Researcher: The target is an ArsR family transcriptional regulator: METNGEGALGLLGDPSRRAIFELLARHPCSVQELTDLLPISRPAVSQHLKVLKDGGLVVSRAEGTRRIYQLRPDGVTALRTWLDGVWQDALTGFQKQAEASTPGLEPDPNDHLNDEPEER

The starting design is an 82-residue minibinder: MIEIKTKEDAKKFAEKLSKELGKEVSFFIFEPYVIFFIDEDEFLVYREEDGIAYLLALYEEDGKKILRVESEKGKVRIYVLN

Predicted structure:
Amino acid sequence: METNGEGALGLLGDPSRRAIFELLARHPCSVQELTDLLPISRPAVSQHLKVLKDGGLVVSRAEGTRRIYQLRPDGVTALRTWLDGVWQDALTGFQKQAEASTPGLEPDPNDHLNDEPEER
Amino acid sequence: MIEIKTKEDAKKFAEKLSKELGKEVSFFIFEPYVIFFIDEDEFLVYREEDGIAYLLALYEEDGKKILRVESEKGKVRIYVLN
Repeated sequence: METNGEGALGLLGDPSRRAIFELLARHPCSVQELTDLLPISRPAVSQHLKVLKDGGLVVSRAEGTRRIYQLRPDGVTALRTWLDGVWQDALTGFQKQAEASTPGLEPDPNDHLNDEPEER
Repeated sequence: MIEIKTKEDAKKFAEKLSKELGKEVSFFIFEPYVIFFIDEDEFLVYREEDGIAYLLALYEEDGKKILRVESEKGKVRIYVLN
């Protein structure tokens, strides 16, 4: 199961899930360790962990009778890679729009330039 | 103008957004980005290197996943994700 970047960002929209994600970014934790650090119930922590795991951001392993959760590195990488791509495309695209409308620059020798993301 | 260089800057900015929007706005530092959570599907994303913030919105329309990116000047880019 692979996490896509936009899906990962959506999963972090919940404040409690974000808090769990941030704690796991520091070190692996059991459900009880997370519960001790957060102002939510143990069943709520478990449910958020299930959502994060089903969404590909978290993995677990058995350690005796307890489960230890940690961030799934591929899921974190997918989110970062997606943001990097969106950012670069937006930065370049908006910059080109601004330059195309700047009359003081050298005239465009190519008059086929007519890409405009329409604002209505 | 948005200038966010420290975690405290991000916290103050989130508090300002919360007041302006009338709802709680939290933030998350995901280097090199700071992400402000406006809604479950709406995020203001900032990168210090550029000093720029973009408003990202994720939604579905006609079965397609859409990302809307809005600049500080109100320009919009639309991406189909599937």

Where do they meet?

Modeller: The binder lays its strands across the target's helices. Binder F28 and F37 cover the area around target R18, F30 and Y33 reach the stretch from target V76 to W87, and Y54 lies against target W87, A90 and F94. All structures and binding effects here are computed, not measured. Each step mutates the parent sequence, meaning the best design so far.

Researcher: True or false: F30Y, R47M, L67F and K75A would cost the binder some binding.

Modeller: True, predicted binding falls. Y30 adds a hydrogen bond to the backbone of target V76, and M47 stays against target W87. But F67 loses target W82, and the short A75 hardly reaches target F94. The pose also shifts, so no single mutation can be blamed.

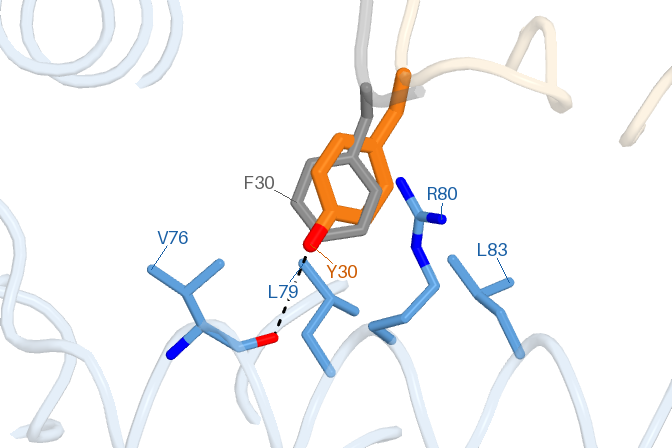
F30Y beside target V76, L79, R80 and L83, with the old side chain gray, the new one orange and target residues blue. The close-ups each come from a single predicted structure, whose polar contacts are dashed; the text goes by what most predictions agree on, which may be fewer bonds.

Researcher: Which way does binding move with F28L, F37A, L56K and R77L?

Modeller: Sharply downward, in the prediction. L28 loses target R18, A37 loses target L12 and G13, and K56 leaves target W82. L77 gives up the salt bridge to target D89. Shrinking aromatic side chains and putting a charge in place of leucine probably strips away too much nonpolar contact.

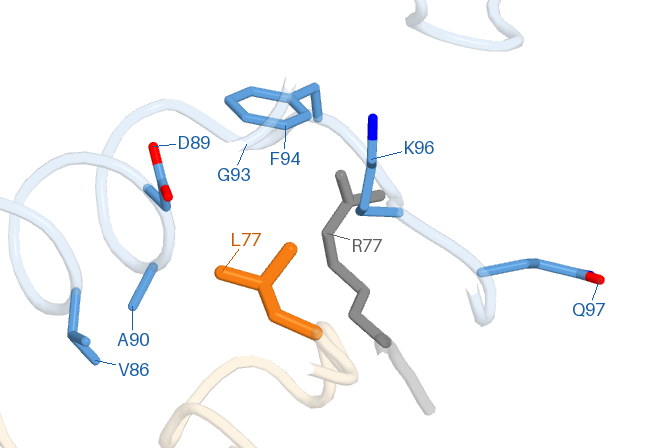
R77L with target D89, A90, G93 and F94.

Researcher: Compared with the parent sequence, do F28Y, E31L, Y33R and V69Y improve binding?

Modeller: No, predicted binding declines greatly, and no reliable pose emerges to explain why. In the parent, Y33 rests against target L83 and W87 and hydrogen-bonds to target D84. A flexible arginine may be a poor substitute for that ring, though the other mutations could matter as much.

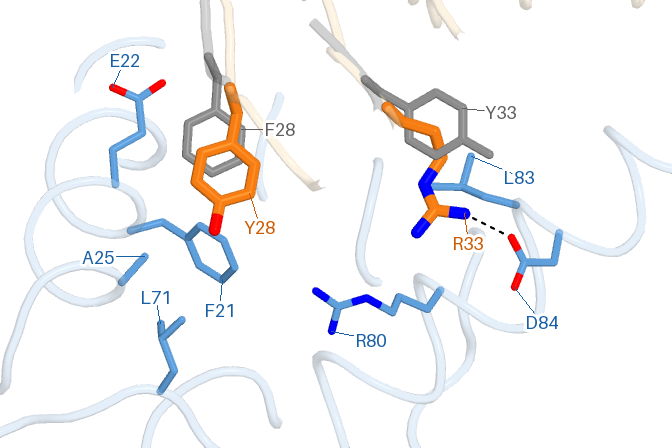
F28Y and Y33R with target F21, E22, L83 and D84.

Researcher: Is a variant with Y33V, F43L, R47V and D50S likely to gain or lose affinity?

Modeller: It is predicted to lose a great deal, and its placement is uncertain. The parent's Y33, R47 and D50 all touch target W87, while F43 meets target L9. Every replacement is smaller, which plausibly leaves those target residues less covered.

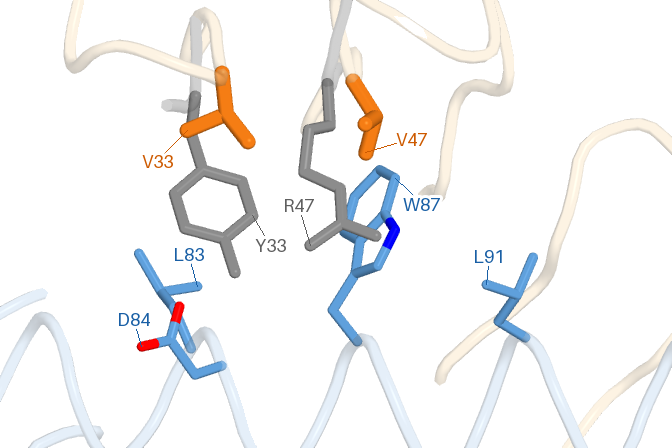
Y33V and R47V, laid onto the earlier design's pose, with target L83, D84, W87 and L91.

Researcher: True or false: Y46I, R47L, D50V and S71I would weaken binding.

Modeller: True, modelled binding drops steeply, with no dependable pose. In the parent, Y46 only grazes target W87, R47 lies against it and D50 hydrogen-bonds to it, while S71 meets target F94. Valine's side chain cannot make that hydrogen bond. Simply adding aliphatic groups near these target rings appears insufficient.

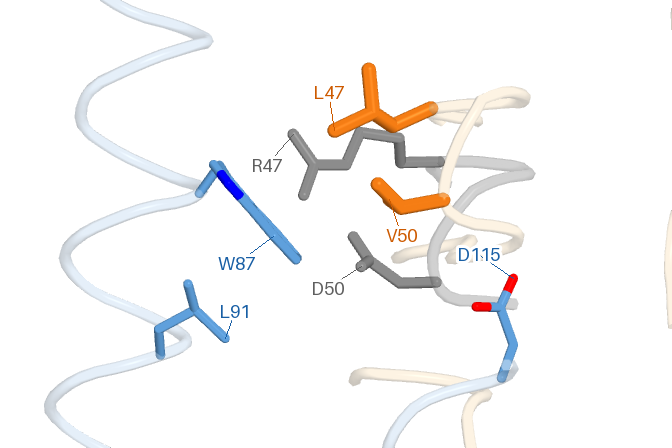
R47L and D50V with target W87, L91 and D115.

Researcher: What direction does binding take with F28H, F43L, R77L and L81S?

Modeller: Far downward, as computed. H28 keeps the old ring's contacts and adds a hydrogen bond to target E22, and L43 still meets target L9. However, L77 loses target D89, G93 and F94, and S81 loses target E6. The new bond apparently cannot offset the losses in this shifted pose.

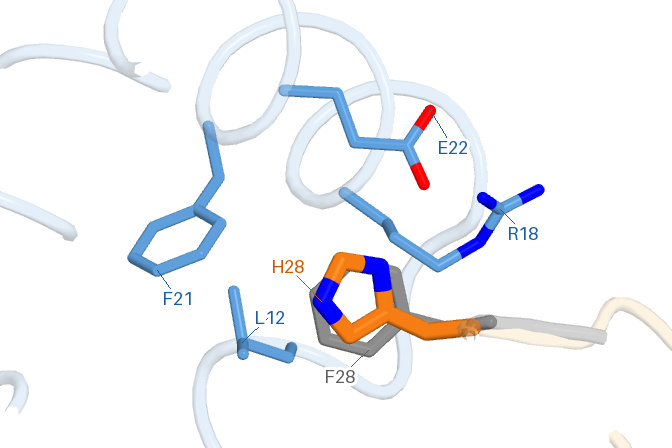
F28H with target L12, R18, F21 and E22.

Researcher: Does the version with K65R, K73E, K75E and Y79F bind better than the parent sequence?

Modeller: Yes, predicted binding improves, and all four mutations carry forward. K65 only brushed target E6, whereas R65 forms a salt bridge with it. E73 makes no lasting contact, and E75 stays against target F94. F79, lacking the hydroxyl, trades a hydrogen bond to target D89 for contact with target G93. The pose shifts too, bringing binder F37 onto target L9, so this step alone cannot assign credit.

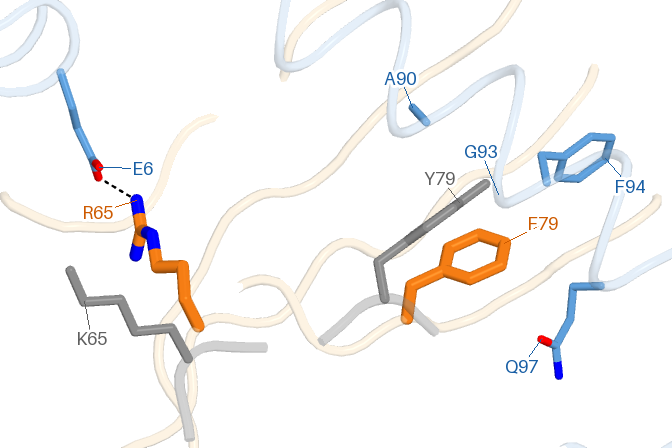
Y79F and K65R, with the old binder laid onto the new pose, beside target E6, A90, G93 and F94.

Researcher: Is R77V alone likely to gain or lose affinity?

Modeller: It is predicted to gain, and it joins the parent sequence. By this stage R77 touches target F94 and Q97 but has no salt bridge to target D89. Valine keeps those contacts and adds target G93. A compact side chain probably fits well where glycine leaves the helix surface open. The earlier leucines here came with other mutations, in a parent that still had the salt bridge.

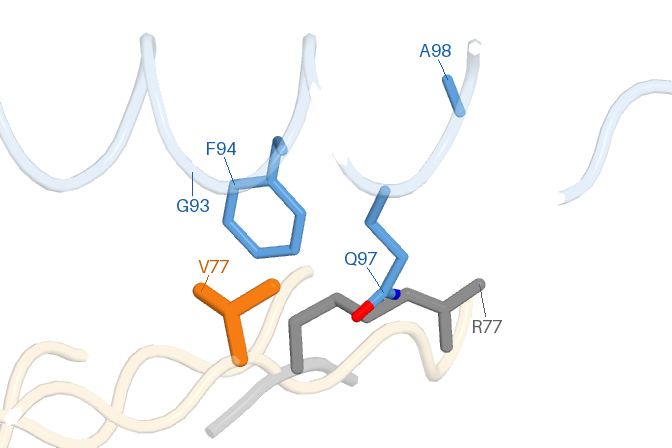
R77V with target G93, F94, Q97 and A98.

Researcher: True or false: S26T, R47S and V76I would cost the binder some binding.

Modeller: True, and the predicted loss is large. Yet T26 keeps the hydrogen bond to target R18, S47 still touches target W87, and binder I76 gains a backbone hydrogen bond to target Q97. Elsewhere, hydrogen bonds from binder F27 to target R18 and binder Y33 to target L83 disappear. The mutated residues' own contacts don't explain the drop.

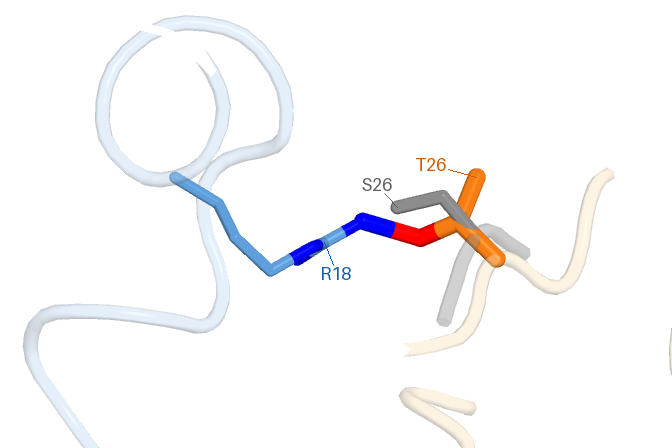
S26T beside target R18, with the old binder laid onto the new pose.

Researcher: Which way does Y54R move binding?

Modeller: Steeply downward, in the model. Tyrosine spans target W87 and F94, while arginine touches target W87 and L91 and leaves F94. As a lone mutation, it suggests that this nonpolar patch prefers an aromatic ring to a flexible, charged chain.

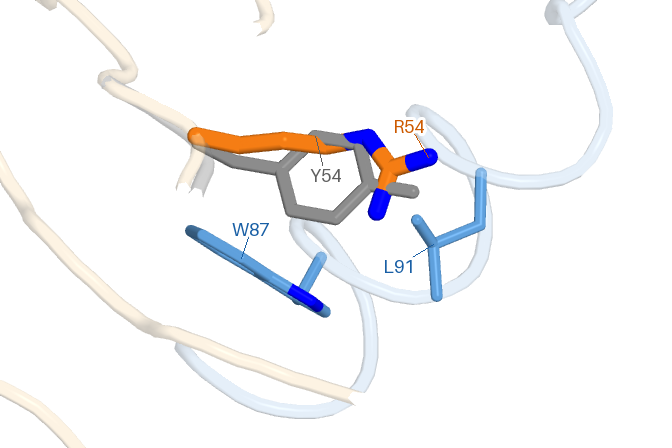
Y54R beside target W87 and L91, with the old binder laid onto the new pose.

Researcher: Do F28L, Y54L and V77E improve on the parent sequence?

Modeller: No, computed binding declines. L28 loses target L12 and R18, and L54 loses target F94. E77 stays against target G93 and F94 and hydrogen-bonds to target Q97. Leucine is hydrophobic, but it seems to lack the reach of the rings it replaces.

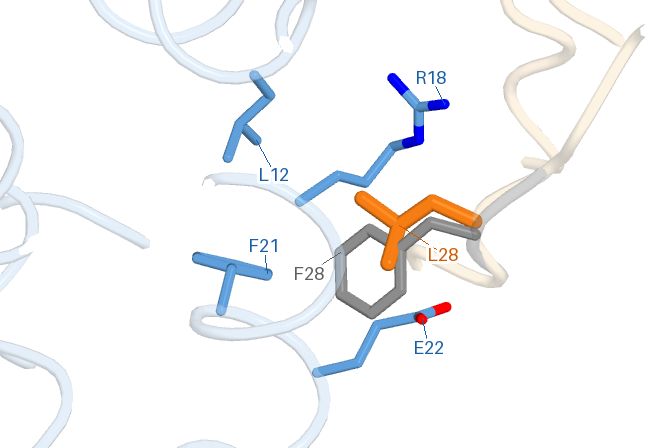
F28L beside target L12, R18, F21 and E22, with the old binder laid onto the new pose.

Researcher: Would the reversion R65K gain or lose affinity?

Modeller: It is expected to lose affinity. The salt bridge to target E6 disappears, and lysine finds no stable partner. This isolates a contribution from R65. Both residues are positive, so arginine's longer reach and broad guanidinium group probably make the difference.

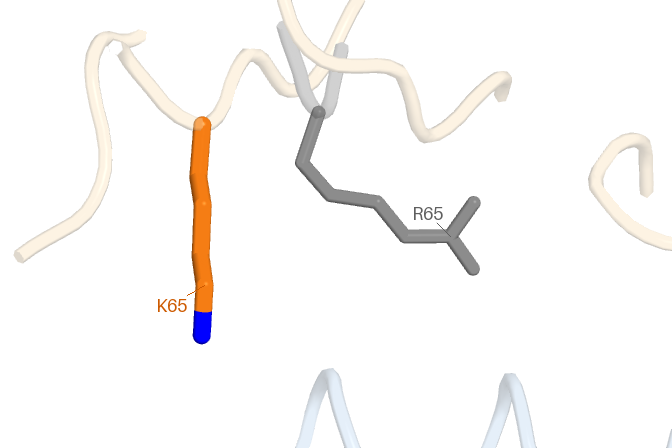
R65K, with the old binder laid onto the new pose and no target residue near enough to draw.

Researcher: True or false: S26G, F43Y and V45I would weaken binding.

Modeller: False; predicted binding improves, and all three enter the parent sequence. The contacts offer little explanation. G26 gives up the hydrogen bond to target R18, Y43 keeps target L9 but loses E6 and G10, and I45 meets target L83 as valine did. Binder I35 now reaches L83 too, so snugger packing there is one possibility.

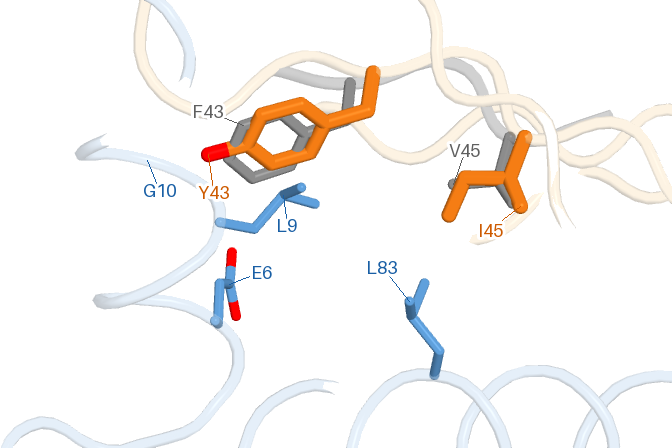
F43Y and V45I with target E6, L9, G10 and L83.

Researcher: In which direction do F30L, Y43F, R47H and Y54M take binding?

Modeller: Strongly downward, by prediction. L30 keeps target L79 and R80 but loses target V76 and L83. F43 still meets target L9, H47 still meets target W87, and M54 adds target A90 and L91. Losing the rings at binder positions 30 and 54 may matter, as may a shift that puts binder K7 near the similarly charged target R26.

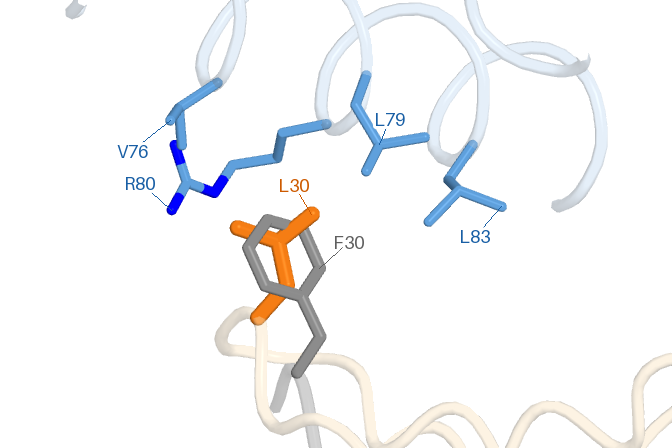
F30L with target V76, L79, R80 and L83.

Researcher: Against the parent sequence, is binding better with I35W, F37L, Y43E and V69Y?

Modeller: No, it is predicted to be much worse, and the binder cannot be placed reliably. The parent's I35, F37 and Y43 cluster around target L9, while V69 meets target A90 and F94. Extra bulk could crowd these patches, and glutamate would bring a charge beside leucine, but both explanations are conjecture.

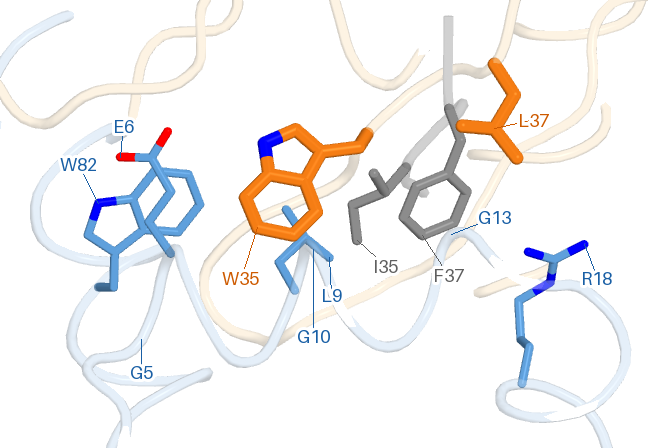
I35W and F37L, laid onto the earlier design's pose, with target L9, G13, R18 and W82.

Researcher: Are F27I, E75H and V76I likely to gain or lose affinity?

Modeller: Likely neither; predicted affinity roughly holds, and the parent sequence stays. I27 keeps the hydrogen bond to target R18, which uses the binder's backbone. H75 meets target F94 as glutamate did, and binder I76 only skims it. These side chains appear tolerant of the changes, at least together.

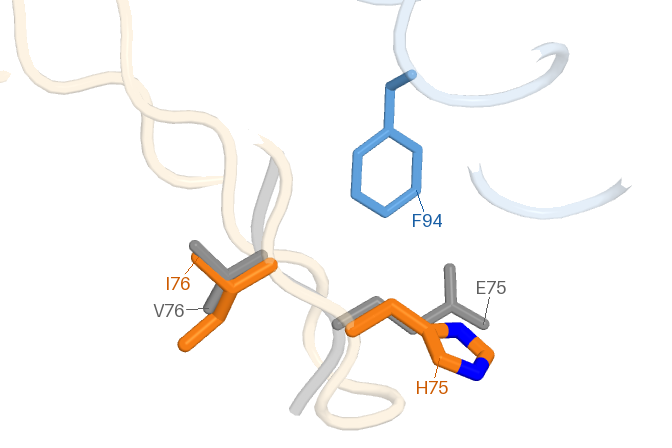
E75H and V76I with target F94.

Researcher: Which design comes out best overall?

Modeller: The one carrying S26G, F43Y, V45I, K65R, K73E, K75E, R77V and Y79F. It is predicted to bind far better than the start, with a confidently modelled interface: MIEIKTKEDAKKFAEKLSKELGKEVGFFIFEPYVIFFIDEDEYLIYREEDGIAYLLALYEEDGKRILRVESEEGEVVIFVLN

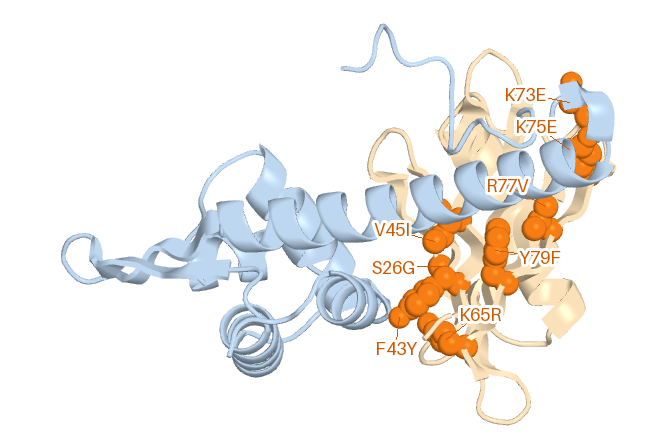
The final complex, with the target pale blue, the binder pale orange and side chains that differ from the start as orange spheres.

Researcher: What does this target want from a binder?

Modeller: The predictions favor a broad, largely nonpolar sheet face rich in aromatic rings. Binder F28 and F37 cover target L12 and R18, F30 lies along target V76, L79, R80 and L83, and Y33 combines ring contact with hydrogen bonding at target D84. Binder I35, Y43 and I45 fill in around target L9 and L83, and R47 flanks target W87. Support for these comes from grouped mutations.

Single mutations give the clearest preferences: tyrosine at binder position 54 to span target W87 and F94, arginine at 65 to pair with target E6, and a compact valine at 77 against target G93 and F94. The predictions argue against shrinking the central rings, putting new charges on the nonpolar patches, or counting on an added hydrogen bond to repay lost packing.